Interviewer: The target is a UPF0033 domain-containing protein from Actinomycetes: MSHVVDARGKRCPLPVIMLAKLAANQPPGTRIEVLADDPAAAVDIPAWCRMRGHTFVAAAGDAYTVELKG

The starting binder is this nanobody: QVQLVESGGGMVQPGGSLRLSCAASGFLFDFYAMAWVRRAPGKGPEWVSTIIFDGSRTYYADSVKGRFTISRDNAKNTLYLQMNSLKPEDTALYYCARGFGLTRGRSLRDLAYWGQGTQVTVSS

Folding the sequences together gives this model.
């Protein structure tokens, strides 16, 4: 099952809040794609991943891929 | 609704110390950078210090570096400013403000939702 957070049109930190809420209910290794068009997401999503121990997998355009740690 | 309530101000002699607190409610505190801003008599607002969402990085204006320490307690939704070696030029109304996002807030234009302020007066 794919996990997508569509946060386009939302200003930071909302994309990260939405990502964190989804992530709280997912097992380790889950990949989540976040769609965000606020330029601040390019800084905030990786920062959140580093502090939570998640892996920031990739960014392409407005799409950010995160892999959850356990 | 977003509320920021500052406290801990008062009158103190030069060289003295004060600790300011800011109680936050109405938003997810640990997803936001937070800042202190001050407004001295007859002057415009001046950014003082910023701490990012998880407390791992702090930034200070040159005028307070080495004397002030910003900190946060995310479990209590509270922001702090420890002010040491106070000078008369530190006299101001001190405001707690919320940044935009996890890491922004080192410019007045990147701050919102200011509290009512708490007065700090340093007089000989």
């Amino acid at each position: 099952m794919s996990h997508v957070v569509d946060a386009r049109g939302k200003r930071c930190p909302l994309p990260v809040i939405m990502l964190a809420k989804l992530a709280a209910n997912q097992p380790p290794g889950t990949r989540i794609e976040v769609l965000a068009d606020d330029p601040a997401a390019a800084v905030d999503i990786p920062a959140w991943c580093r502090m939570r121990g998640h892996t920031f997998v990739a960014a392409a355009g407005d799409a950010y891929t995160v892999e959850l740690k356990g | 609704q977003v509320q920021l309530v500052e406290s801990g101000g008062g009158m103190v002699q030069p060289g003295g110390s004060l600790r300011l607190s800011c109680a936050a409610s109405g938003f997810l505190f640990d997803f936001y950078a937070m800042a202190w801003v001050r407004r001295a008599p007859g002057k415009g607002p001046e950014w003082v210090s910023t701490i990012i969402f998880d407390g791992s990085r702090t930034y200070y204006a040159d005028s307070v570096k080495g004397r002030f320490t910003i900190s946060r307690d995310n479990a209590k939704n509270t922001l702090y400013l420890q002010m040491n070696s106070l000078k008369p030029e530190d006299t101001a109304l001190y405001y707690c403000a919320r940044g935009f996002g996890l890491t922004r807030g080192r410019s007045l234009r990147d701050l919102a939702y200011w509290g009512q302020g708490t007065q700090v007066t340093v007089s000989s």

Designer: All structures and binding effects here are computed, not measured, and may be mistaken.

Interviewer: The binder's F31, in CDR1, rests against the target's P13, V16, I17 and A20. How would F31M change the interaction?

Designer: It is predicted to weaken it greatly, so the start remains the working design. The variant has no reliable pose. Methionine is also hydrophobic, but its flexible chain probably cannot replace a broad, rigid ring on this patch.

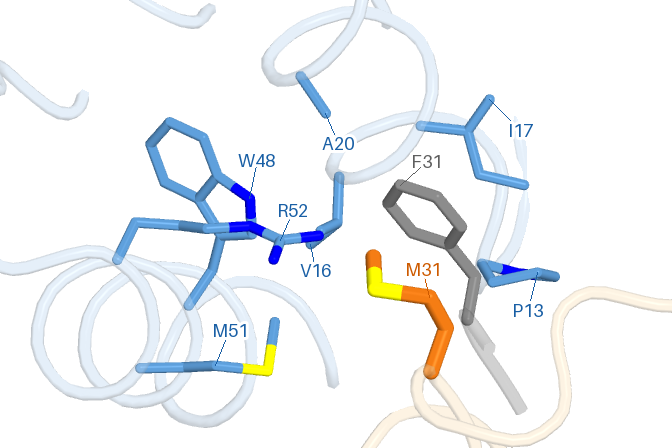
F31M by target P13, V16, I17 and A20, with the old side chain gray, the new one orange and target residues blue. The close-ups each come from a single predicted structure, whose polar contacts are dashed; a bond that most other predictions lack is treated as absent in the text.

Interviewer: In CDR3, F100 only grazes the target's C12. Is F100S beneficial, detrimental or neutral?

Designer: Strongly beneficial in the prediction, and it enters the working design. Serine brushes target C12 and P13, while the binder's R104 gains contact with target A40. Removing the ring may let the loop settle closer.

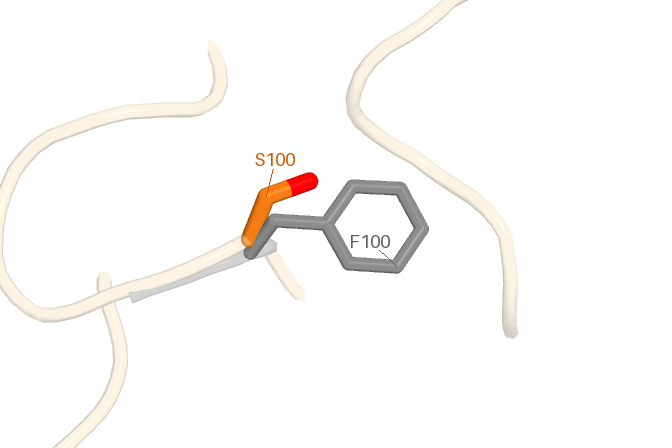
F100S, with no target residue near enough to be drawn.

Interviewer: R104, in CDR3, now forms a salt bridge with target D38, lies against A40 and sits near the like-charged R11. True or false: R104I makes a weaker binder.

Designer: True, predicted binding is far weaker, and no dependable pose emerges. Isoleucine cannot pair with the target's aspartate, a likely cause.

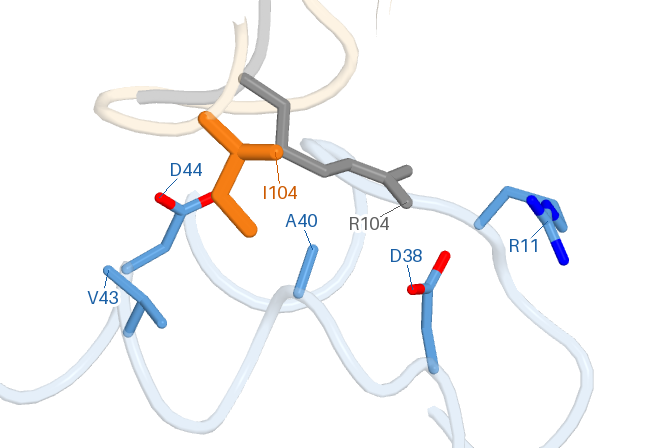
R104I beside target R11, D38 and A40.

Interviewer: The binder's R57, in CDR2, is near target R50. Its T103, in CDR3, touches target V43 and hydrogen-bonds to D44 through backbone and side chain. Does binding rise with R57S, S100H and T103E together?

Designer: No, it is predicted to fall. S57 has no steady partner, H100 meets target R11 and C12 and hydrogen-bonds to D38, and E103 keeps target V43 but trades the D44 bonds for a salt bridge with R50. The binder's G101 gains a backbone bond to target C12, while its D54 and L102 lose target M51 and P13, respectively. The losses may outweigh the gains, but no single mutation can be blamed.

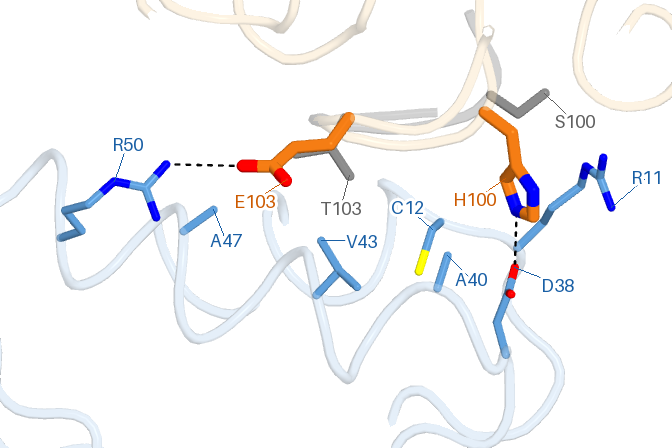
T103E and S100H among target R11, C12, D38, V43 and R50.

Interviewer: Back at the ring covering the target's P13 to A20 patch, is binding lower or higher after F31V?

Designer: Much lower, as modelled, with no trustworthy pose. Valine is probably too short to span the patch. As with methionine, hydrophobicity alone seems insufficient.

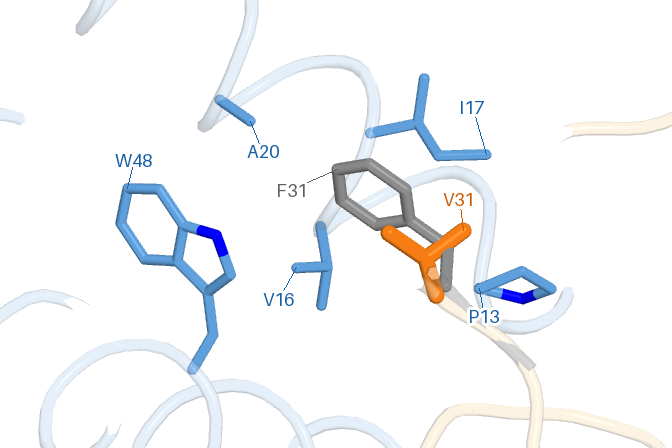
F31V laid onto the earlier design's pose, near target P13, V16, I17 and A20.

Interviewer: T103 holds the target's V43 and D44. In which direction does T103A push binding?

Designer: Sharply downward, by prediction. Alanine merely skims target D44, losing both hydrogen bonds and the V43 contact. A methyl group is probably too small to seat the loop against this helix.

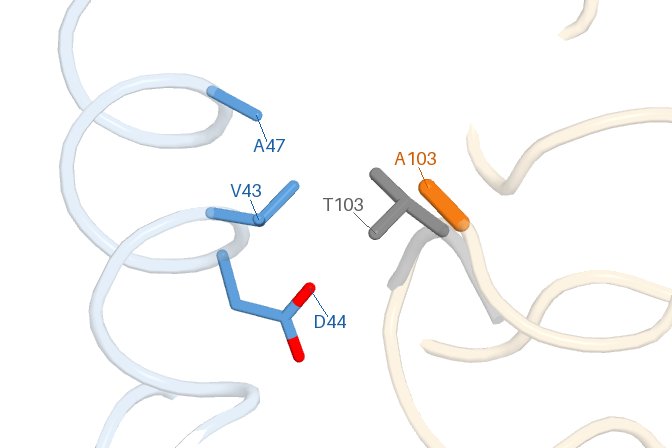
T103A next to target V43, D44 and A47.

Interviewer: S100 lightly touches target C12 and P13. What would S100L do to the interaction?

Designer: It is expected to weaken it severely. Leucine makes the same faint contacts, and the binder's T103 loses its backbone bond to target D44. Bulk here may displace the loop.

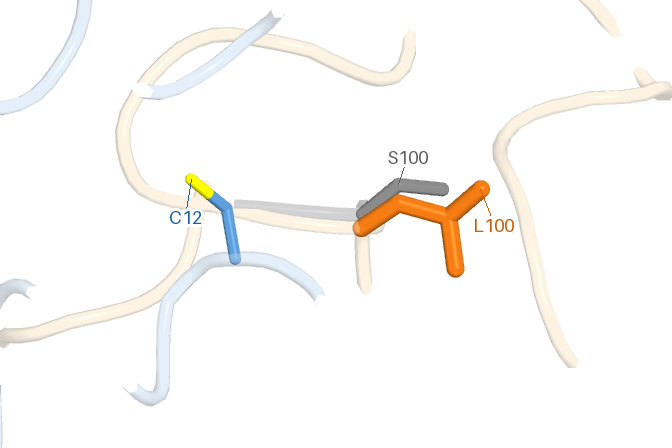
S100L beside target C12.

Interviewer: D54, in CDR2, leans on target M51. Which label fits D54T: beneficial, detrimental or neutral?

Designer: Detrimental, by a wide computed margin. Threonine still meets M51, but the binder's F31 and L102 lose target P13, and its F53 loses target A47. The branched side chain may shift how the whole binder sits.

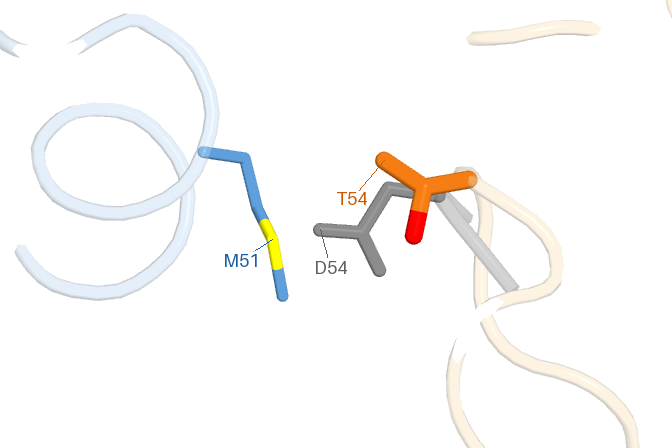
D54T beside target M51.

Interviewer: S100 brushes target C12 and P13, T103 holds target V43 and D44, and CDR3's A112 has no stable contact. True or false: combining S100R, T103V and A112D weakens binding.

Designer: False, predicted binding strengthens, and all three join the working design. V103 keeps target V43 and the backbone bond to D44, without the side-chain bond. R100 sits near the target's positive R11, D112 has no steady partner, and the binder's R104 loses target A40. These contacts don't explain the gain, and no mutation can be credited alone.

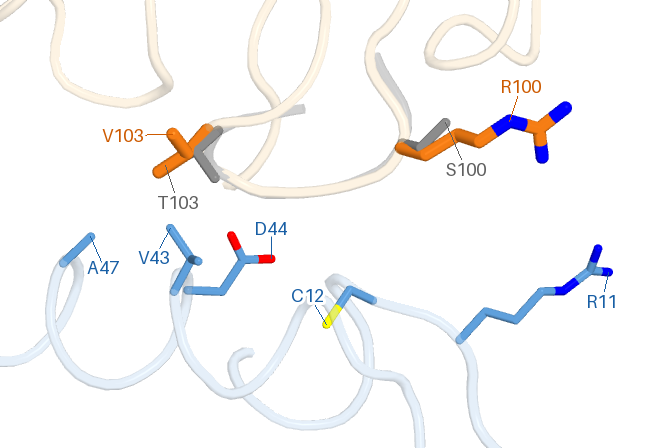
T103V and S100R with target R11, C12, V43 and D44.

Interviewer: With R100 near target R11, does binding rise after R100S?

Designer: Yes, it rises in the prediction, so the working design now carries S100, V103 and D112. Serine again grazes target C12 and P13, and the binder's R104 recovers its place near target R11, with the D38 salt bridge and A40 contact. Less bulk and less repulsion could both help.

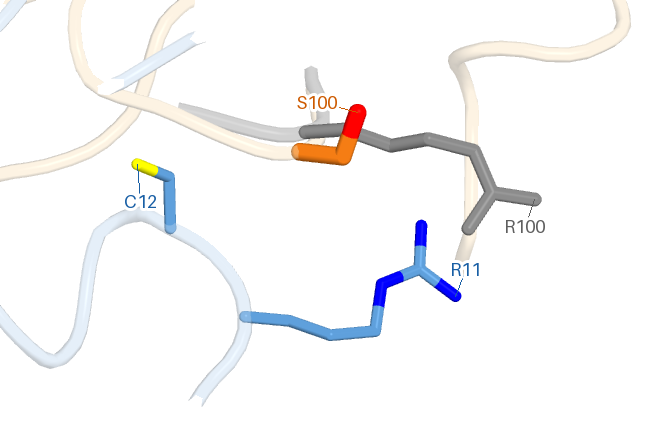
R100S near target R11 and C12.

Interviewer: G101, in CDR3, just reaches target C12, P13 and D44. Does G101L leave binding lower or higher?

Designer: Far lower, as computed, and the variant finds no convincing pose. There may be no room for a side chain, or the loop may need glycine's backbone freedom.

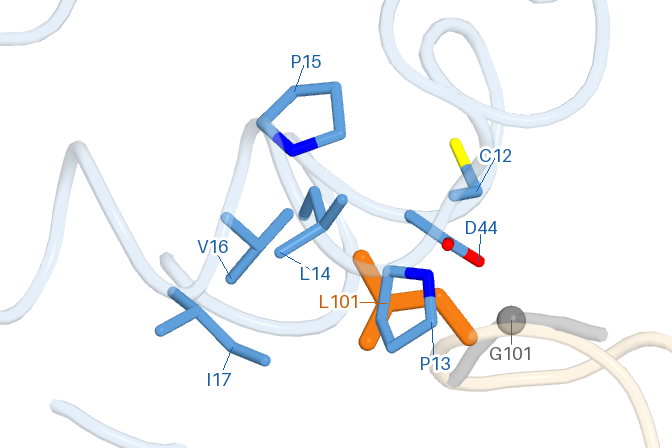
G101L laid onto the earlier design's pose, among target C12, P13, V16 and D44.

Interviewer: Its neighbour L102 nestles among target P13, V16, D44 and W48, with a backbone bond to D44. Which way does L102E push binding?

Designer: Steeply downward in the prediction, with no reliable pose. Glutamate would put a charge in a largely nonpolar site beside the target's acidic D44, which is probably costly.

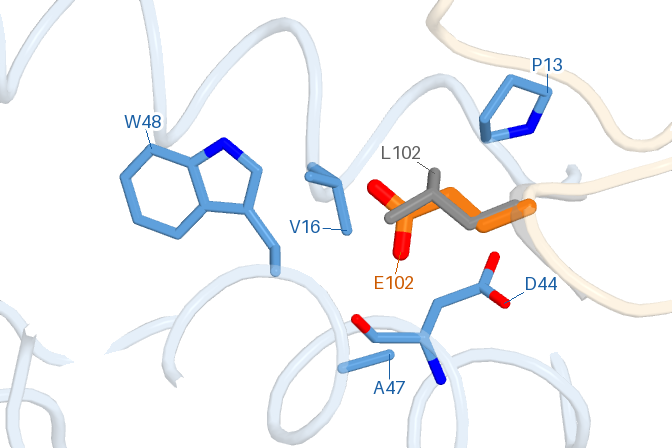
L102E laid onto the earlier design's pose, among target P13, V16, D44 and W48.

Interviewer: R104 pairs with target D38 and touches A40. How would R104Y alter the interaction?

Designer: It is predicted to weaken it greatly. Tyrosine lies against target A40 and V43, but that packing apparently cannot make up for the salt bridge.

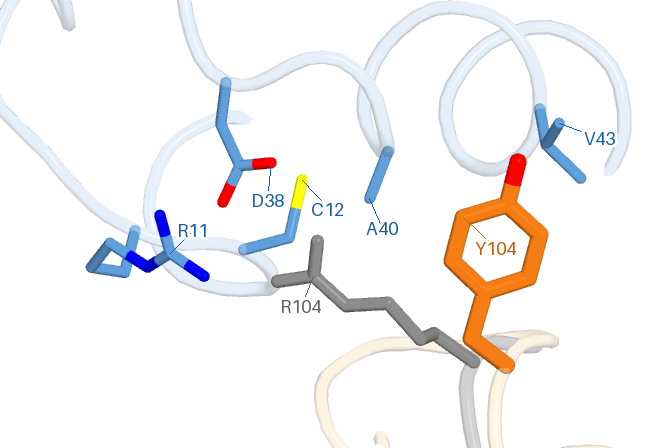
R104Y near target D38, A40 and V43.

Interviewer: And how would you label R104K, which keeps the charge of the residue facing target D38?

Designer: Strongly detrimental, as modelled. Lysine only grazes target A40 and forms no salt bridge. Together with isoleucine and tyrosine, this suggests the site needs arginine's reach and flat, hydrogen-bonding guanidinium group as well as its charge.

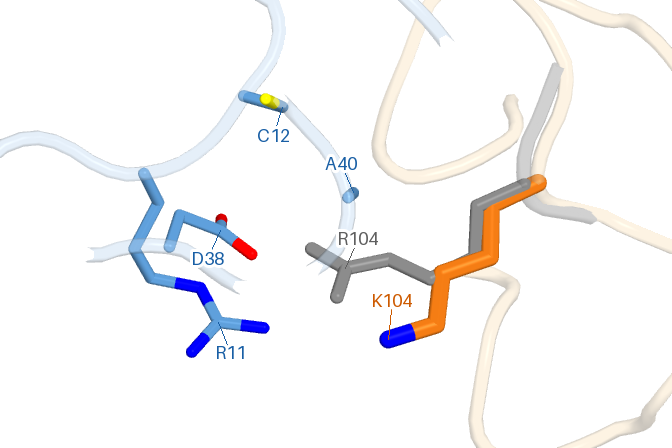
R104K near target R11, D38 and A40.

Interviewer: D54 still rests on target M51. True or false: D54M makes a weaker binder.

Designer: True, much weaker by prediction. Methionine contacts target R52 instead, and the binder's F53 swaps target A47 for W48. Both this and threonine alter neighbouring contacts, so aspartate may help position CDR2.

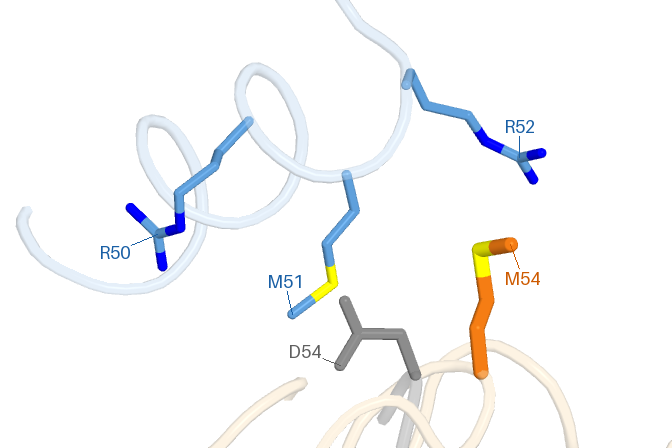
D54M alongside target R50, M51 and R52.

Interviewer: D54 meets target M51, L102 fills the site by target P13 and W48, and V103 holds target V43 and D44. Does binding rise after D54S, L102D and V103T?

Designer: No, computed binding falls a long way, and no credible pose remains. Given L102E, the acid at 102 is a plausible cause, though this variant doesn't isolate it.

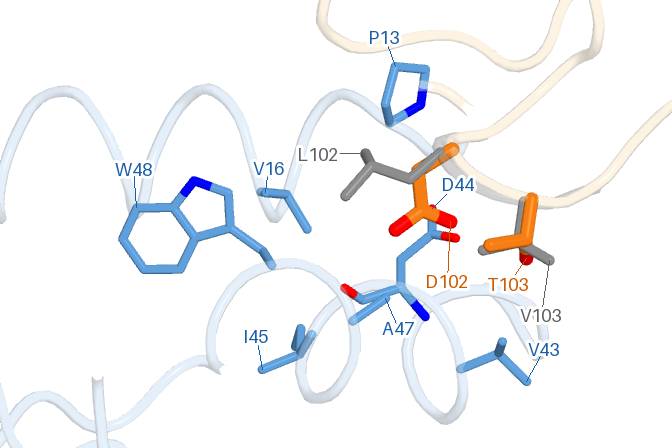
L102D and V103T laid onto the earlier design's pose, by target P13, V43, D44 and W48.

Interviewer: CDR1's L28 touches target I17, CDR2's F53 covers target A47 and M51, and S100 skims target C12 and P13. Is binding lower or higher with L28Y, F53L and S100E?

Designer: Much lower, the prediction says. Y28 keeps I17 and hydrogen-bonds to target K21, and E100 forms a salt bridge with target R11. However, L53 retains only M51, and the binder's F31 loses target P13, its D54 loses M51, and its R57 moves away from target R50. Lost packing may outweigh the new polar bonds, but the mutations' effects can't be separated.

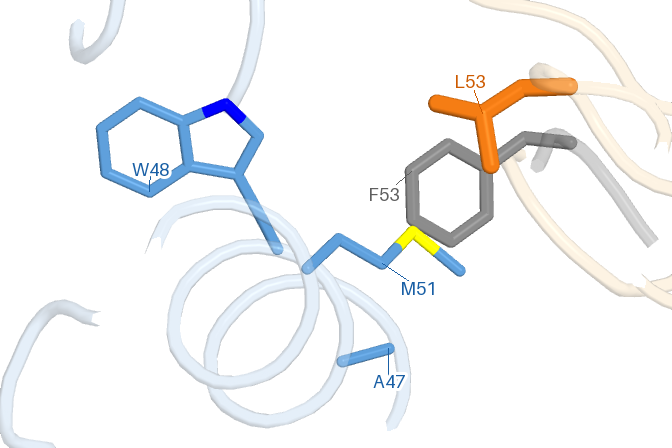
F53L against target A47, W48 and M51.

Interviewer: Starting from serine's light touch on target C12 and P13, where does S100H alone push binding?

Designer: Downward, as predicted. Histidine presses on target C12 and hydrogen-bonds to D38, while the binder's R104 is no longer near target R11. The contacts look favorable and don't explain the drop.

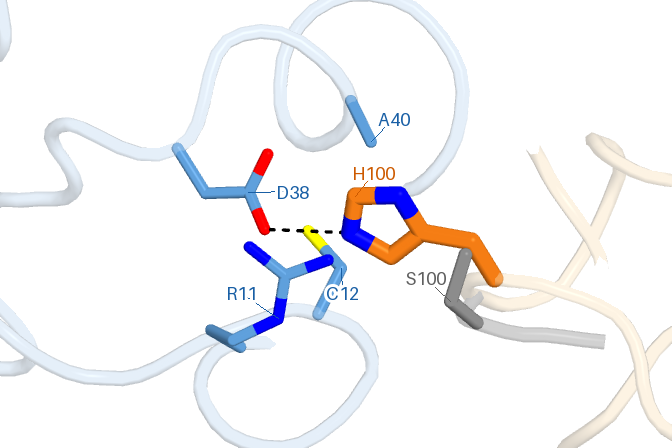
S100H near target R11, C12 and D38.

Interviewer: How would S100F, at that same serine, change the interaction?

Designer: It is expected to weaken it greatly, so serine stays. The ring hardly reaches target R11 and C12, and the binder's R57 and R104 move away from target R50 and R11, respectively. Bulk again seems to shift the binder without adding useful packing.

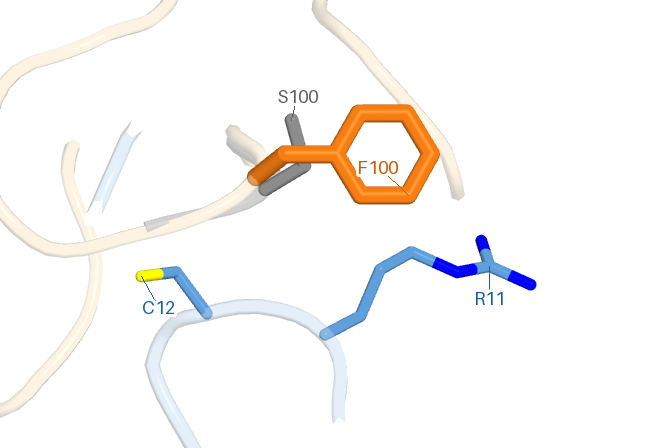
S100F beside target R11 and C12.

Interviewer: Which design comes out best overall?

Designer: The one carrying F100S, T103V and A112D, which has a confidently modelled interface and is predicted to bind far better than the start: QVQLVESGGGMVQPGGSLRLSCAASGFLFDFYAMAWVRRAPGKGPEWVSTIIFDGSRTYYADSVKGRFTISRDNAKNTLYLQMNSLKPEDTALYYCARGSGLVRGRSLRDLDYWGQGTQVTVSS

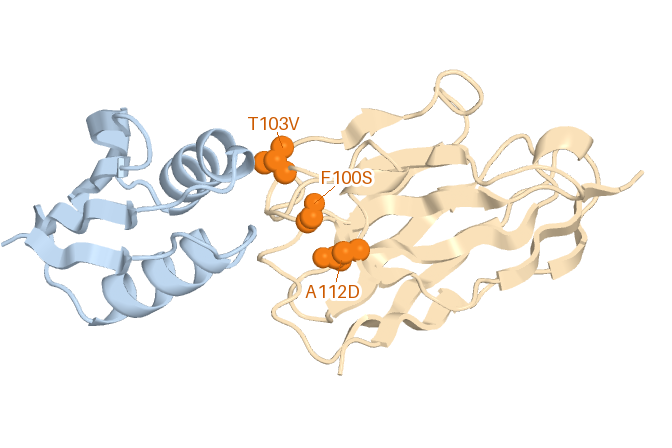
The final complex, with the target pale blue, the binder pale orange and side chains that differ from the start as orange spheres.

Interviewer: What does this target want from a binder?

Designer: The predictions favor a hydrophobic core: phenylalanine at 31 over the target's P13, V16, I17 and A20, and leucine at 102 against its P13, V16 and W48. Around them, the binder's L28 meets target I17, Y32 meets target P13, and F53 and D54 meet target M51.

In CDR3, they favor backbone bonds from 102 and 103 to target D44, a branched valine or threonine at 103 against target V43, and arginine at 104 for target D38. Positions 100 and 101 fare best small, as serine and glycine. The predictions disfavor bulk at those positions, an acid at 102, alanine at 103, and replacing F31, D54 or R104, even when the substitute offers a new contact.